Researcher: The target is a Roadblock/LAMTOR2 domain-containing protein from Pseudomonadota, possibly one domain of it: MPVLQELMDLPGVYGAIEFSCTGELGETRGEIEPDFARILAQMCAANMAIYRMQATGWTQLTGQGGFLPERGFALMTLDHVLMGRDGQAVLAHRAQFDYDLAYRRFNAAIEANP

The starting binder is an antibody Fv, with heavy (HC) and light (LC) chains each numbered sequentially: VH: QVQLTESGPGLVAPSQSLSITCTVSGFLLSHASVHWVRQPPGKGLEWLVVIWMTGKEYYNSALKSRLSISKDNSKSQVFLKMNSLQTDDTAMYYCARLTHHDYWGQGTTLTVSS VL: DIELTQSPATLSVTPGDSVSLSCRASQSIRENLHWYQQKSHESPRLLIKYADVLESGIPSRFSGSGSGTDFTLSINSVETEDFGMYFCQQSQSSVTTFGGGTKLEIK

This is the structural model for those sequences.
């Protein structure tokens, strides 16, 4: 996983967290109030769990693999982006966020630190 | 360019109330938190309060009963009020963005004297 | 509220000395500890964030270390411009706090 400060350097990112697969909050960075950071960790872990369950259903329905959400997720709202994967997530202002750079940052670090 | 500027009464009598305004530029209050910090002459920094981008407020526990904070996002202004002033409330009062950002106003001096 | 205790209260040194300033938290704050410098008649300036991340524009002679409850700011080869007050601040809690400060003064 990338050092959390490296994620904070992405355009538009104002907050970043680490979280466990059970939704426990780890390190935090930036302008995230601590009470919300704990809730965010739970939400991100739940998202990953839901997407893994969906991958199982799609595999059974289609007979095909490749649905596991190993590269993460993004939630885009009008003004904000939440992008995350197992272990780390960022919050960003949508207007300034560079999706391609963020995707590469998350995934390059995974491949660099297996 | 980010700026924060404090504006207050300068001299106030004991038992009166303080009202100080922080006027900001170079960022939106809907995207940032703003803190108030004071420093008595020759002493250390004392954190007072924060208002988060969502409007949520957190207060120094020892001063909570006398403090309030509010903001007007459209006017780029944050308002600090402190009731029941005493001479030991004499201090320099700063508004600031902290931690991930390092932006402080120049401060405004409050003297509480009869 | 989380208390931060800084020591020593005053540190007298000669330019060129290397020094360490201590900040201790009343409970674990993980790495959520930040260091500020304040010179006379100026607003504070951030030096180190998250225990060990050097703020942009701060000289590399400043460094930070620690996690949990014990934190250290180190200045390698103090320069004359470094004299002043140093404060630690925690962001673990929604109610943040500052330490009481360490005065770094010329011997």
């Amino acid at each position: 996983m990338p050092v959390l400060q490296e994620l904070m350097d992405l355009p538009g990112v104002y907050g970043a967290i680490e979280f466990s697969c059970t939704g426990e909050l780890g390190e935090t960075r930036g302008e995230i109030e601590p009470d919300f950071a704990r809730i965010l960790a739970q939400m991100c872990a739940a998202n990953m769990a839901i997407y893994r369950m969906q991958a199982t259903g799609w595999t059974q329905l289609t007979g095909q693999g490749g649905f596991l959400p190993e590269r993460g997720f993004a939630l885009m709202t009008l003004d904000h982006v939440l992008m995350g994967r197992d272990g780390q997530a960022v919050l960003a202002h949508r207007a300034q966020f560079d999706y391609d750079l963020a995707y590469r940052r998350f995934n390059a670090a995974i491949e660099a630190n297996p | 360019q980010v700026q924060l500027t404090e504006s207050g009464p300068g001299l106030v009598a004991p038992s009166q109330s303080l009202s100080i305004t922080c006027t900001v530029s170079g960022f939106l209050l809907s995207h940032a938190s703003v803190h108030w910090v004071r420093q008595p002459p020759g002493k250390g920094l004392e954190w007072l309060v924060v208002i988060w981008m969502t409007g949520k407020e957190y207060y120094n526990s020892a001063l909570k009963s006398r403090l309030s904070i509010s903001k007007d996002n459209s006017k780029s202004q944050v308002f600090l009020k402190m009731n029941s002033l005493q001479t030991d409330d004499t201090a320099m009062y700063y508004c600031a963005r902290l931690t991930h950002h390092d932006y402080w106003g120049q401060g405004t001096t409050l003297t509480v004297s009869s | 509220d989380i208390e931060l205790t800084q020591s020593p209260a005053t540190l007298s040194v000669t330019p060129g000395d290397s020094v360490s300033l201590s900040c201790r938290a009343s409970q674990s704050i993980r790495e959520n500890l930040h260091w500020y410098q304040q010179k006379s008649h100026e607003s504070p300036r951030l030096l180190i964030k998250y225990a060990d991340v050097l703020e942009s524009g701060i000289p590399s002679r400043f460094s930070g270390s620690g996690s949990g409850t014990d934190f250290t700011l180190s200045i390698n080869s103090v320069e004359t411009e470094d004299f002043g007050m140093y404060f630690c601040q925690q962001s673990q809690s929604s109610v943040t706090t500052f330490g009481g400060g360490t005065k770094l003064e010329i011997k």

Where is the site?

Modeller: It centres on target Leu25 to Asp35, running from a strand through a loop into a helix, with Gln5, Tyr14, Arg38 and His93 nearby. All structures and effects come from comparing computed interfaces, not from measurements.

Researcher: Say whether LC p.Arg30His with LC p.Val53Ile raises predicted binding.

Modeller: It doesn't; predicted binding is about flat. LC His30 loses arginine's contact with target Gly26, while LC Ile53 only brushes target Gln5 and Arg29. Neither swap is kept.

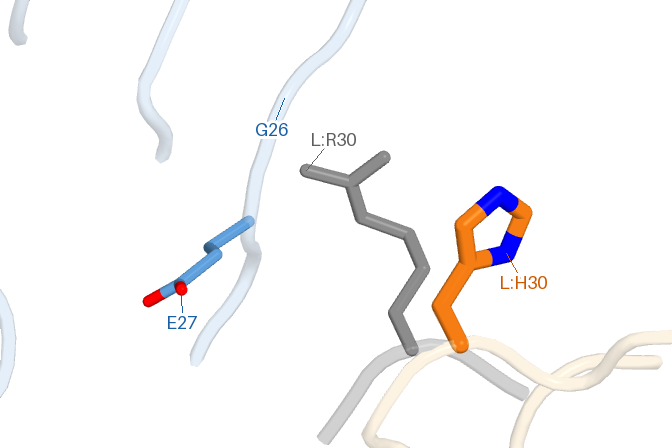
LC p.Arg30His, old side chain gray and new orange, with target Gly26 and Glu27 in blue. These views use one predicted model apiece and draw its polar contacts as dashes; a bond that most other predictions lack is treated as absent in the text.

Researcher: Classify the effect of HC p.Ser33Leu with LC p.Tyr50Ala: is binding increased, decreased or unchanged?

Modeller: Sharply decreased, in the prediction. HC Ser33 originally hydrogen-bonds to target Glu31, while LC Tyr50 rests against target Arg29 and bonds to the Gly30 backbone. This candidate cannot be placed reliably, so its contacts are unknown.

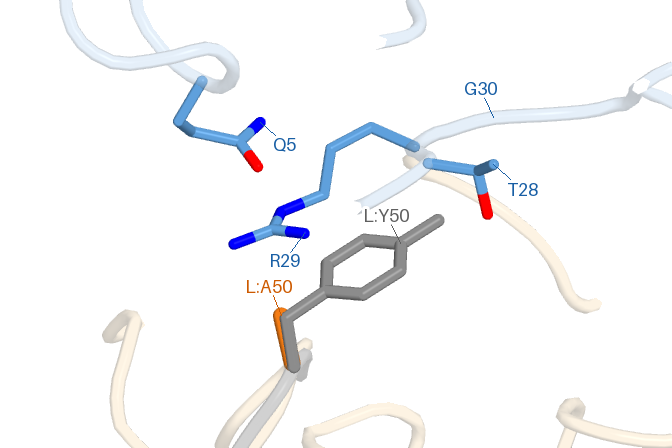
LC p.Tyr50Ala with target Gln5, Thr28, Arg29 and Gly30.

Researcher: What's the likely effect of HC p.Tyr58Leu with LC p.Lys49Arg?

Modeller: Likely a loss in binding. HC Leu58 touches target Glu33 but lacks tyrosine's hydrogen bonds to Glu33 and Asp35, a plausible cause. LC framework position 49 grazes target Gln5 either way.

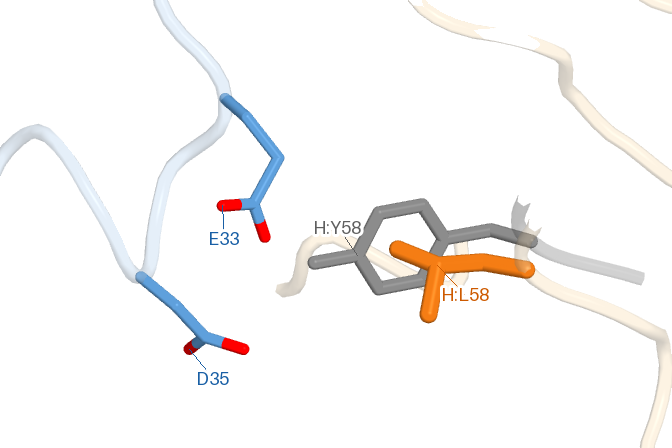
HC p.Tyr58Leu with target Glu33 and Asp35.

Researcher: Is HC p.Ser33Asp with LC p.Tyr50Thr likely to make the binder stickier?

Modeller: No, likely far less sticky, with no dependable pose. Aspartate could repel target Glu31, and threonine may be too short to replace tyrosine against target Arg29.

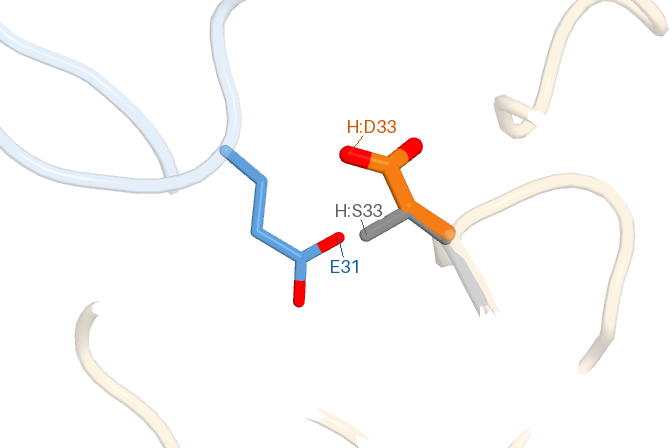
HC p.Ser33Asp laid onto the earlier design's pose, with target Glu31.

Researcher: Does pairing LC p.Tyr50Thr with HC p.Ser33Pro raise binding?

Modeller: It doesn't; predicted binding falls steeply, and the placement is uncertain. Proline has neither a hydroxyl nor a backbone NH, so it probably cannot reproduce serine's bonds to target Glu31.

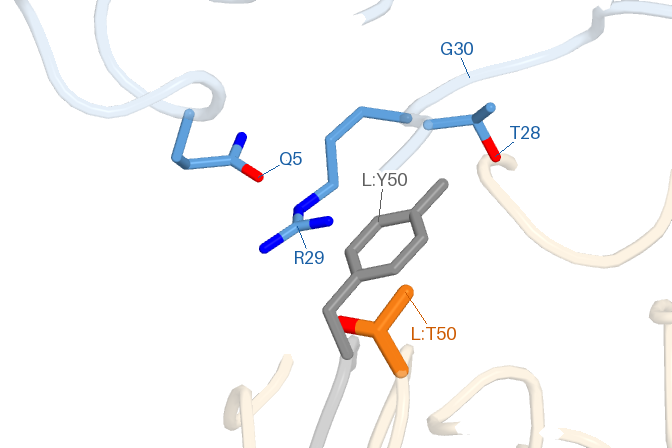
LC p.Tyr50Thr with target Gln5, Thr28, Arg29 and Gly30.

Researcher: Classify the effect of LC p.Val53Glu with LC p.Gln92His.

Modeller: Predicted binding is increased, and this becomes the best design so far. In CDR-L2, where valine had no lasting contact, LC Glu53 forms a salt bridge with target Arg29. LC His92 only skims target Pro34 and Arg38, so the charge pair is the likelier explanation, though the swaps aren't separated.

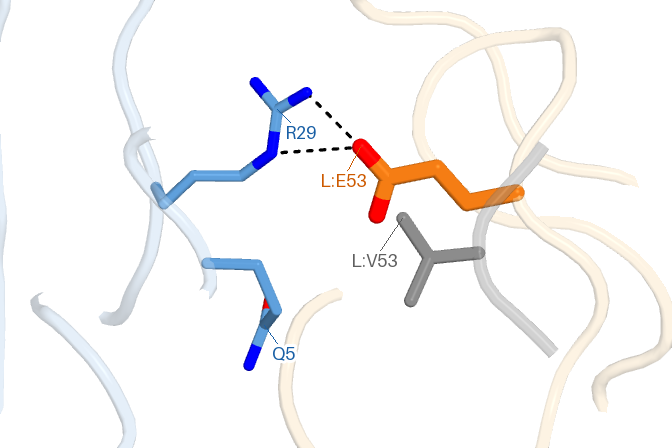
LC p.Val53Glu with target Gln5 and Arg29.

Researcher: On that design, what's the likely effect of LC p.Arg30His with LC p.Ser93Trp?

Modeller: Likely a loss in binding. LC Trp93 settles against target Arg38, but LC His30 lets go of target Gly26, and LC Glu31 loses its contact with target Glu27 and its salt bridge to Arg29. Those CDR-L1 losses seem to outweigh the gain.

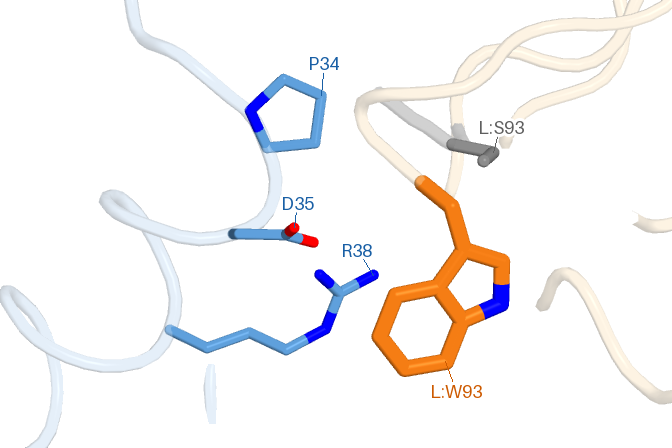
LC p.Ser93Trp with target Pro34, Asp35 and Arg38.

Researcher: Is HC p.Ser33His with LC p.Glu31Pro likely to make it stickier?

Modeller: No, likely much less sticky, although HC His33 still hydrogen-bonds to target Glu31. LC Pro31 forfeits the bridge to target Arg29, HC Tyr58 loses target Asp35, and LC Arg30 loses target Gly26. Histidine's bulk or proline's rigidity may disturb the wider fit.

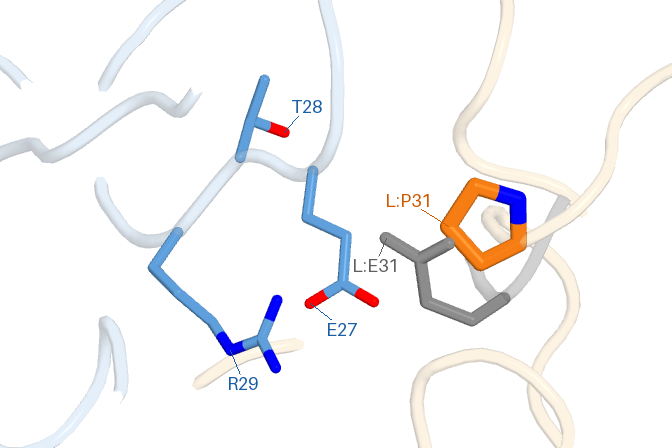
LC p.Glu31Pro with target Glu27, Thr28 and Arg29.

Researcher: Say whether HC p.Ser33Arg with LC p.Arg30Lys raises binding.

Modeller: It doesn't; it greatly lowers predicted binding. Arginine complements target Glu31 in charge but may not fit serine's space. Without a trustworthy pose, that remains a guess.

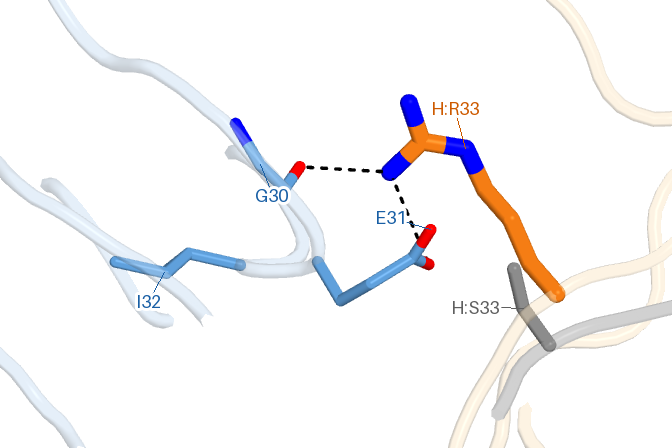
HC p.Ser33Arg with target Gly30, Glu31 and Ile32.

Researcher: How would you classify HC p.Arg97Ser with LC p.Glu53Met?

Modeller: Predicted binding is essentially unchanged, and neither swap is kept. Salt bridges vanish from HC 97 to target Glu31 and from LC 53 to target Arg29. Perhaps compensating, LC Met53 leans on target Gln5 and LC Ser94 bonds to the backbone of target Asp35.

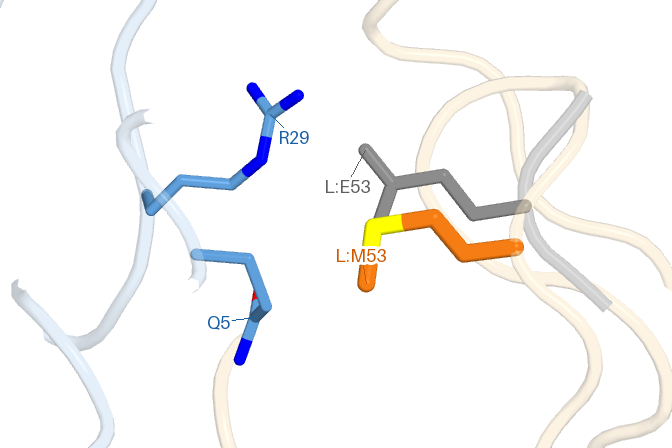
LC p.Glu53Met with target Gln5 and Arg29.

Researcher: What's the likely effect of HC p.Trp52Leu with LC p.Ser91Val?

Modeller: Likely a large loss in binding, with no reliable placement. HC Trp52 lies across target Glu31, Ile32 and Glu33, a span leucine probably cannot cover. LC Ser91 only grazes target Pro34, but its swap may contribute too.

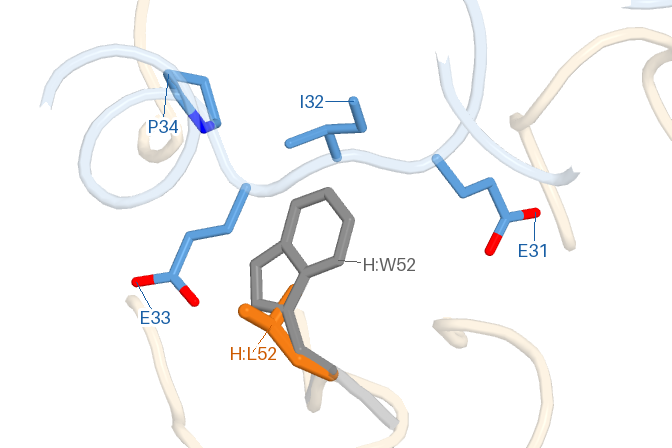
HC p.Trp52Leu laid onto the earlier design's pose, with target Glu31 through Pro34.

Researcher: Is HC p.Ser33Asn with LC p.Ser94Arg likely to make it stickier?

Modeller: No, likely less sticky. LC Arg94 gains salt bridges to target Glu33 and Asp35, but HC Asn33 touches target Glu31 without serine's hydrogen bonds, and HC Tyr58 loses its bond to target Asp35. The new charge pairs apparently don't compensate.

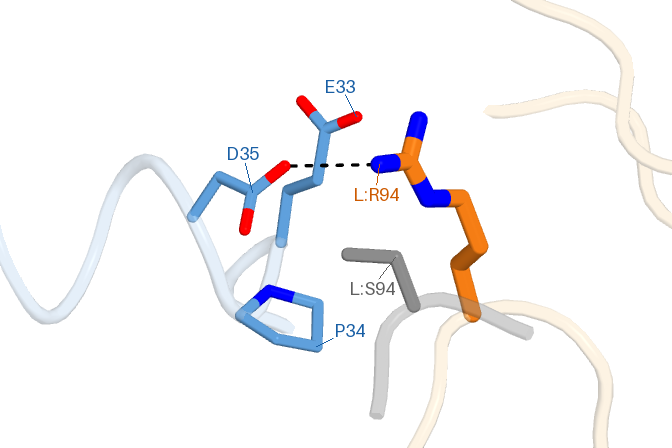
LC p.Ser94Arg with target Glu33, Pro34 and Asp35.

Researcher: Say whether HC p.His101Leu with LC p.Glu31Lys raises binding.

Modeller: It does in the prediction, making this the best design so far. LC Lys31 gives up the bridge to target Arg29 but still touches target Glu27, now without like charges meeting. HC Leu101 and Arg97 release target Glu31, while HC Leu98 moves against it and HC Thr99 hydrogen-bonds to target Gly30 and Glu31. Relieved repulsion, the rearranged CDR-H3 contacts or both could explain the gain.

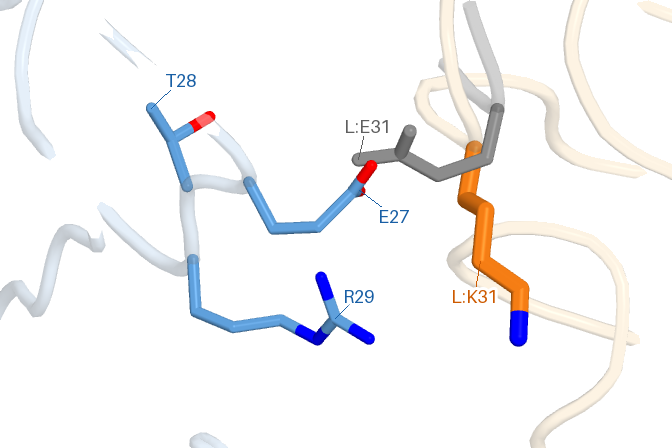
LC p.Glu31Lys with target Glu27, Thr28 and Arg29.

Researcher: From there, classify HC p.Thr54Ser with LC p.Glu53Val.

Modeller: Predicted binding is about unchanged, so neither is kept. HC Ser54 just reaches target Glu33. LC Val53 retains contact with target Gln5 but loses the Arg29 bridge, again suggesting that bridge is dispensable.

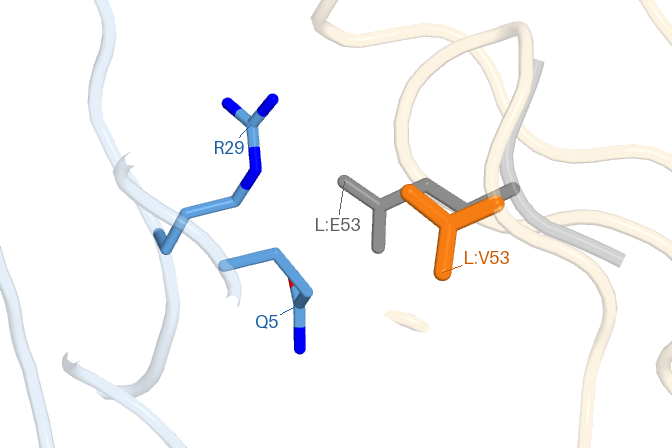
LC p.Glu53Val with target Gln5 and Arg29.

Researcher: What's the likely effect of HC p.His31Leu with LC p.His92Glu?

Modeller: Likely a loss in binding. HC Leu31 still meets target His93, and LC Glu92 gains a salt bridge to target Arg38. However, LC Arg30 loses its Gly26 contact and Glu27 salt bridge on the target and sits near Arg38, where repulsion may add to the cost.

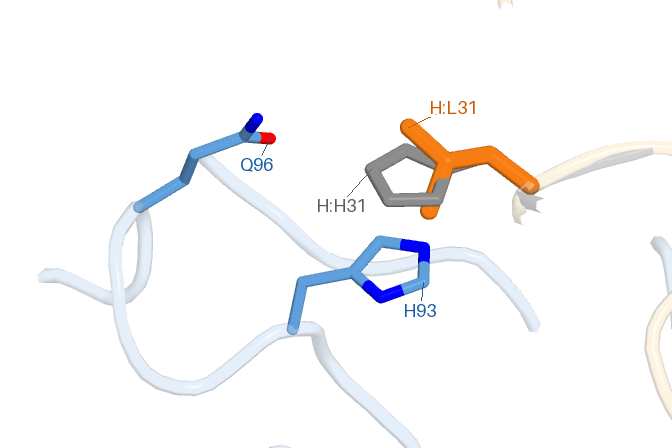
HC p.His31Leu with target His93 and Gln96.

Researcher: Is HC p.Ser33Leu with HC p.Tyr58Asp likely to make it stickier?

Modeller: No, likely less sticky. HC Leu33 touches target Glu31 without hydrogen bonding, and HC Trp52 loses contact with that residue. HC Asp58 no longer engages target Glu33 or Asp35, plausibly because it is short and shares their charge.

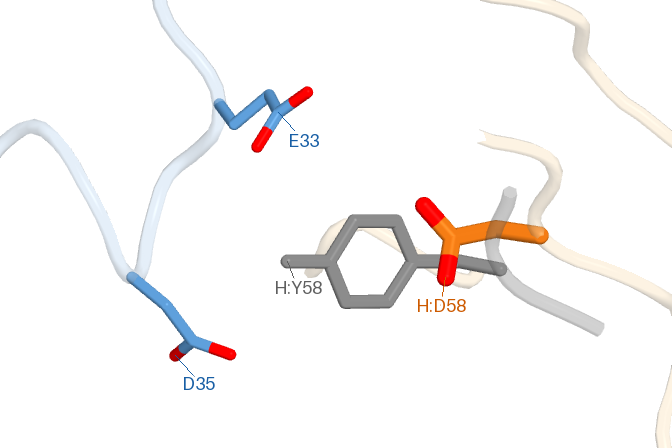
HC p.Tyr58Asp with target Glu33 and Asp35.

Researcher: Which design is best overall?

Modeller: The one carrying LC p.Val53Glu, LC p.Gln92His, LC p.Glu31Lys and HC p.His101Leu. Its interface is confidently modelled, and its predicted binding is far better than the start's: VH: QVQLTESGPGLVAPSQSLSITCTVSGFLLSHASVHWVRQPPGKGLEWLVVIWMTGKEYYNSALKSRLSISKDNSKSQVFLKMNSLQTDDTAMYYCARLTHLDYWGQGTTLTVSS VL: DIELTQSPATLSVTPGDSVSLSCRASQSIRKNLHWYQQKSHESPRLLIKYADELESGIPSRFSGSGSGTDFTLSINSVETEDFGMYFCQQSHSSVTTFGGGTKLEIK

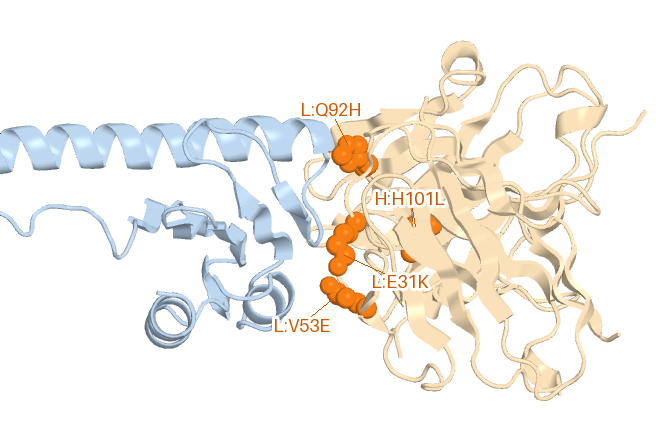
The final complex, target pale blue and binder pale orange, with side chains that differ from the start as orange spheres.

Researcher: What does this target want from a binder?

Modeller: The predictions favor neutral hydrogen bonders and aromatic rings along its acidic stretch: small HC Ser33 and Thr99 at target Glu31, broad HC Trp52 over the loop, and HC Tyr58 at target Glu33 and Asp35. They favor positive LC Arg30 and Lys31 beside target Glu27, and aromatic LC Tyr50 against target Arg29 and Gly30. LC 53 accommodates glutamate, methionine or valine.

They disfavor replacing HC Ser33, shrinking those aromatics, or adding salt bridges at the expense of existing contacts. Every candidate pairs two swaps, so each single-position preference remains an inference.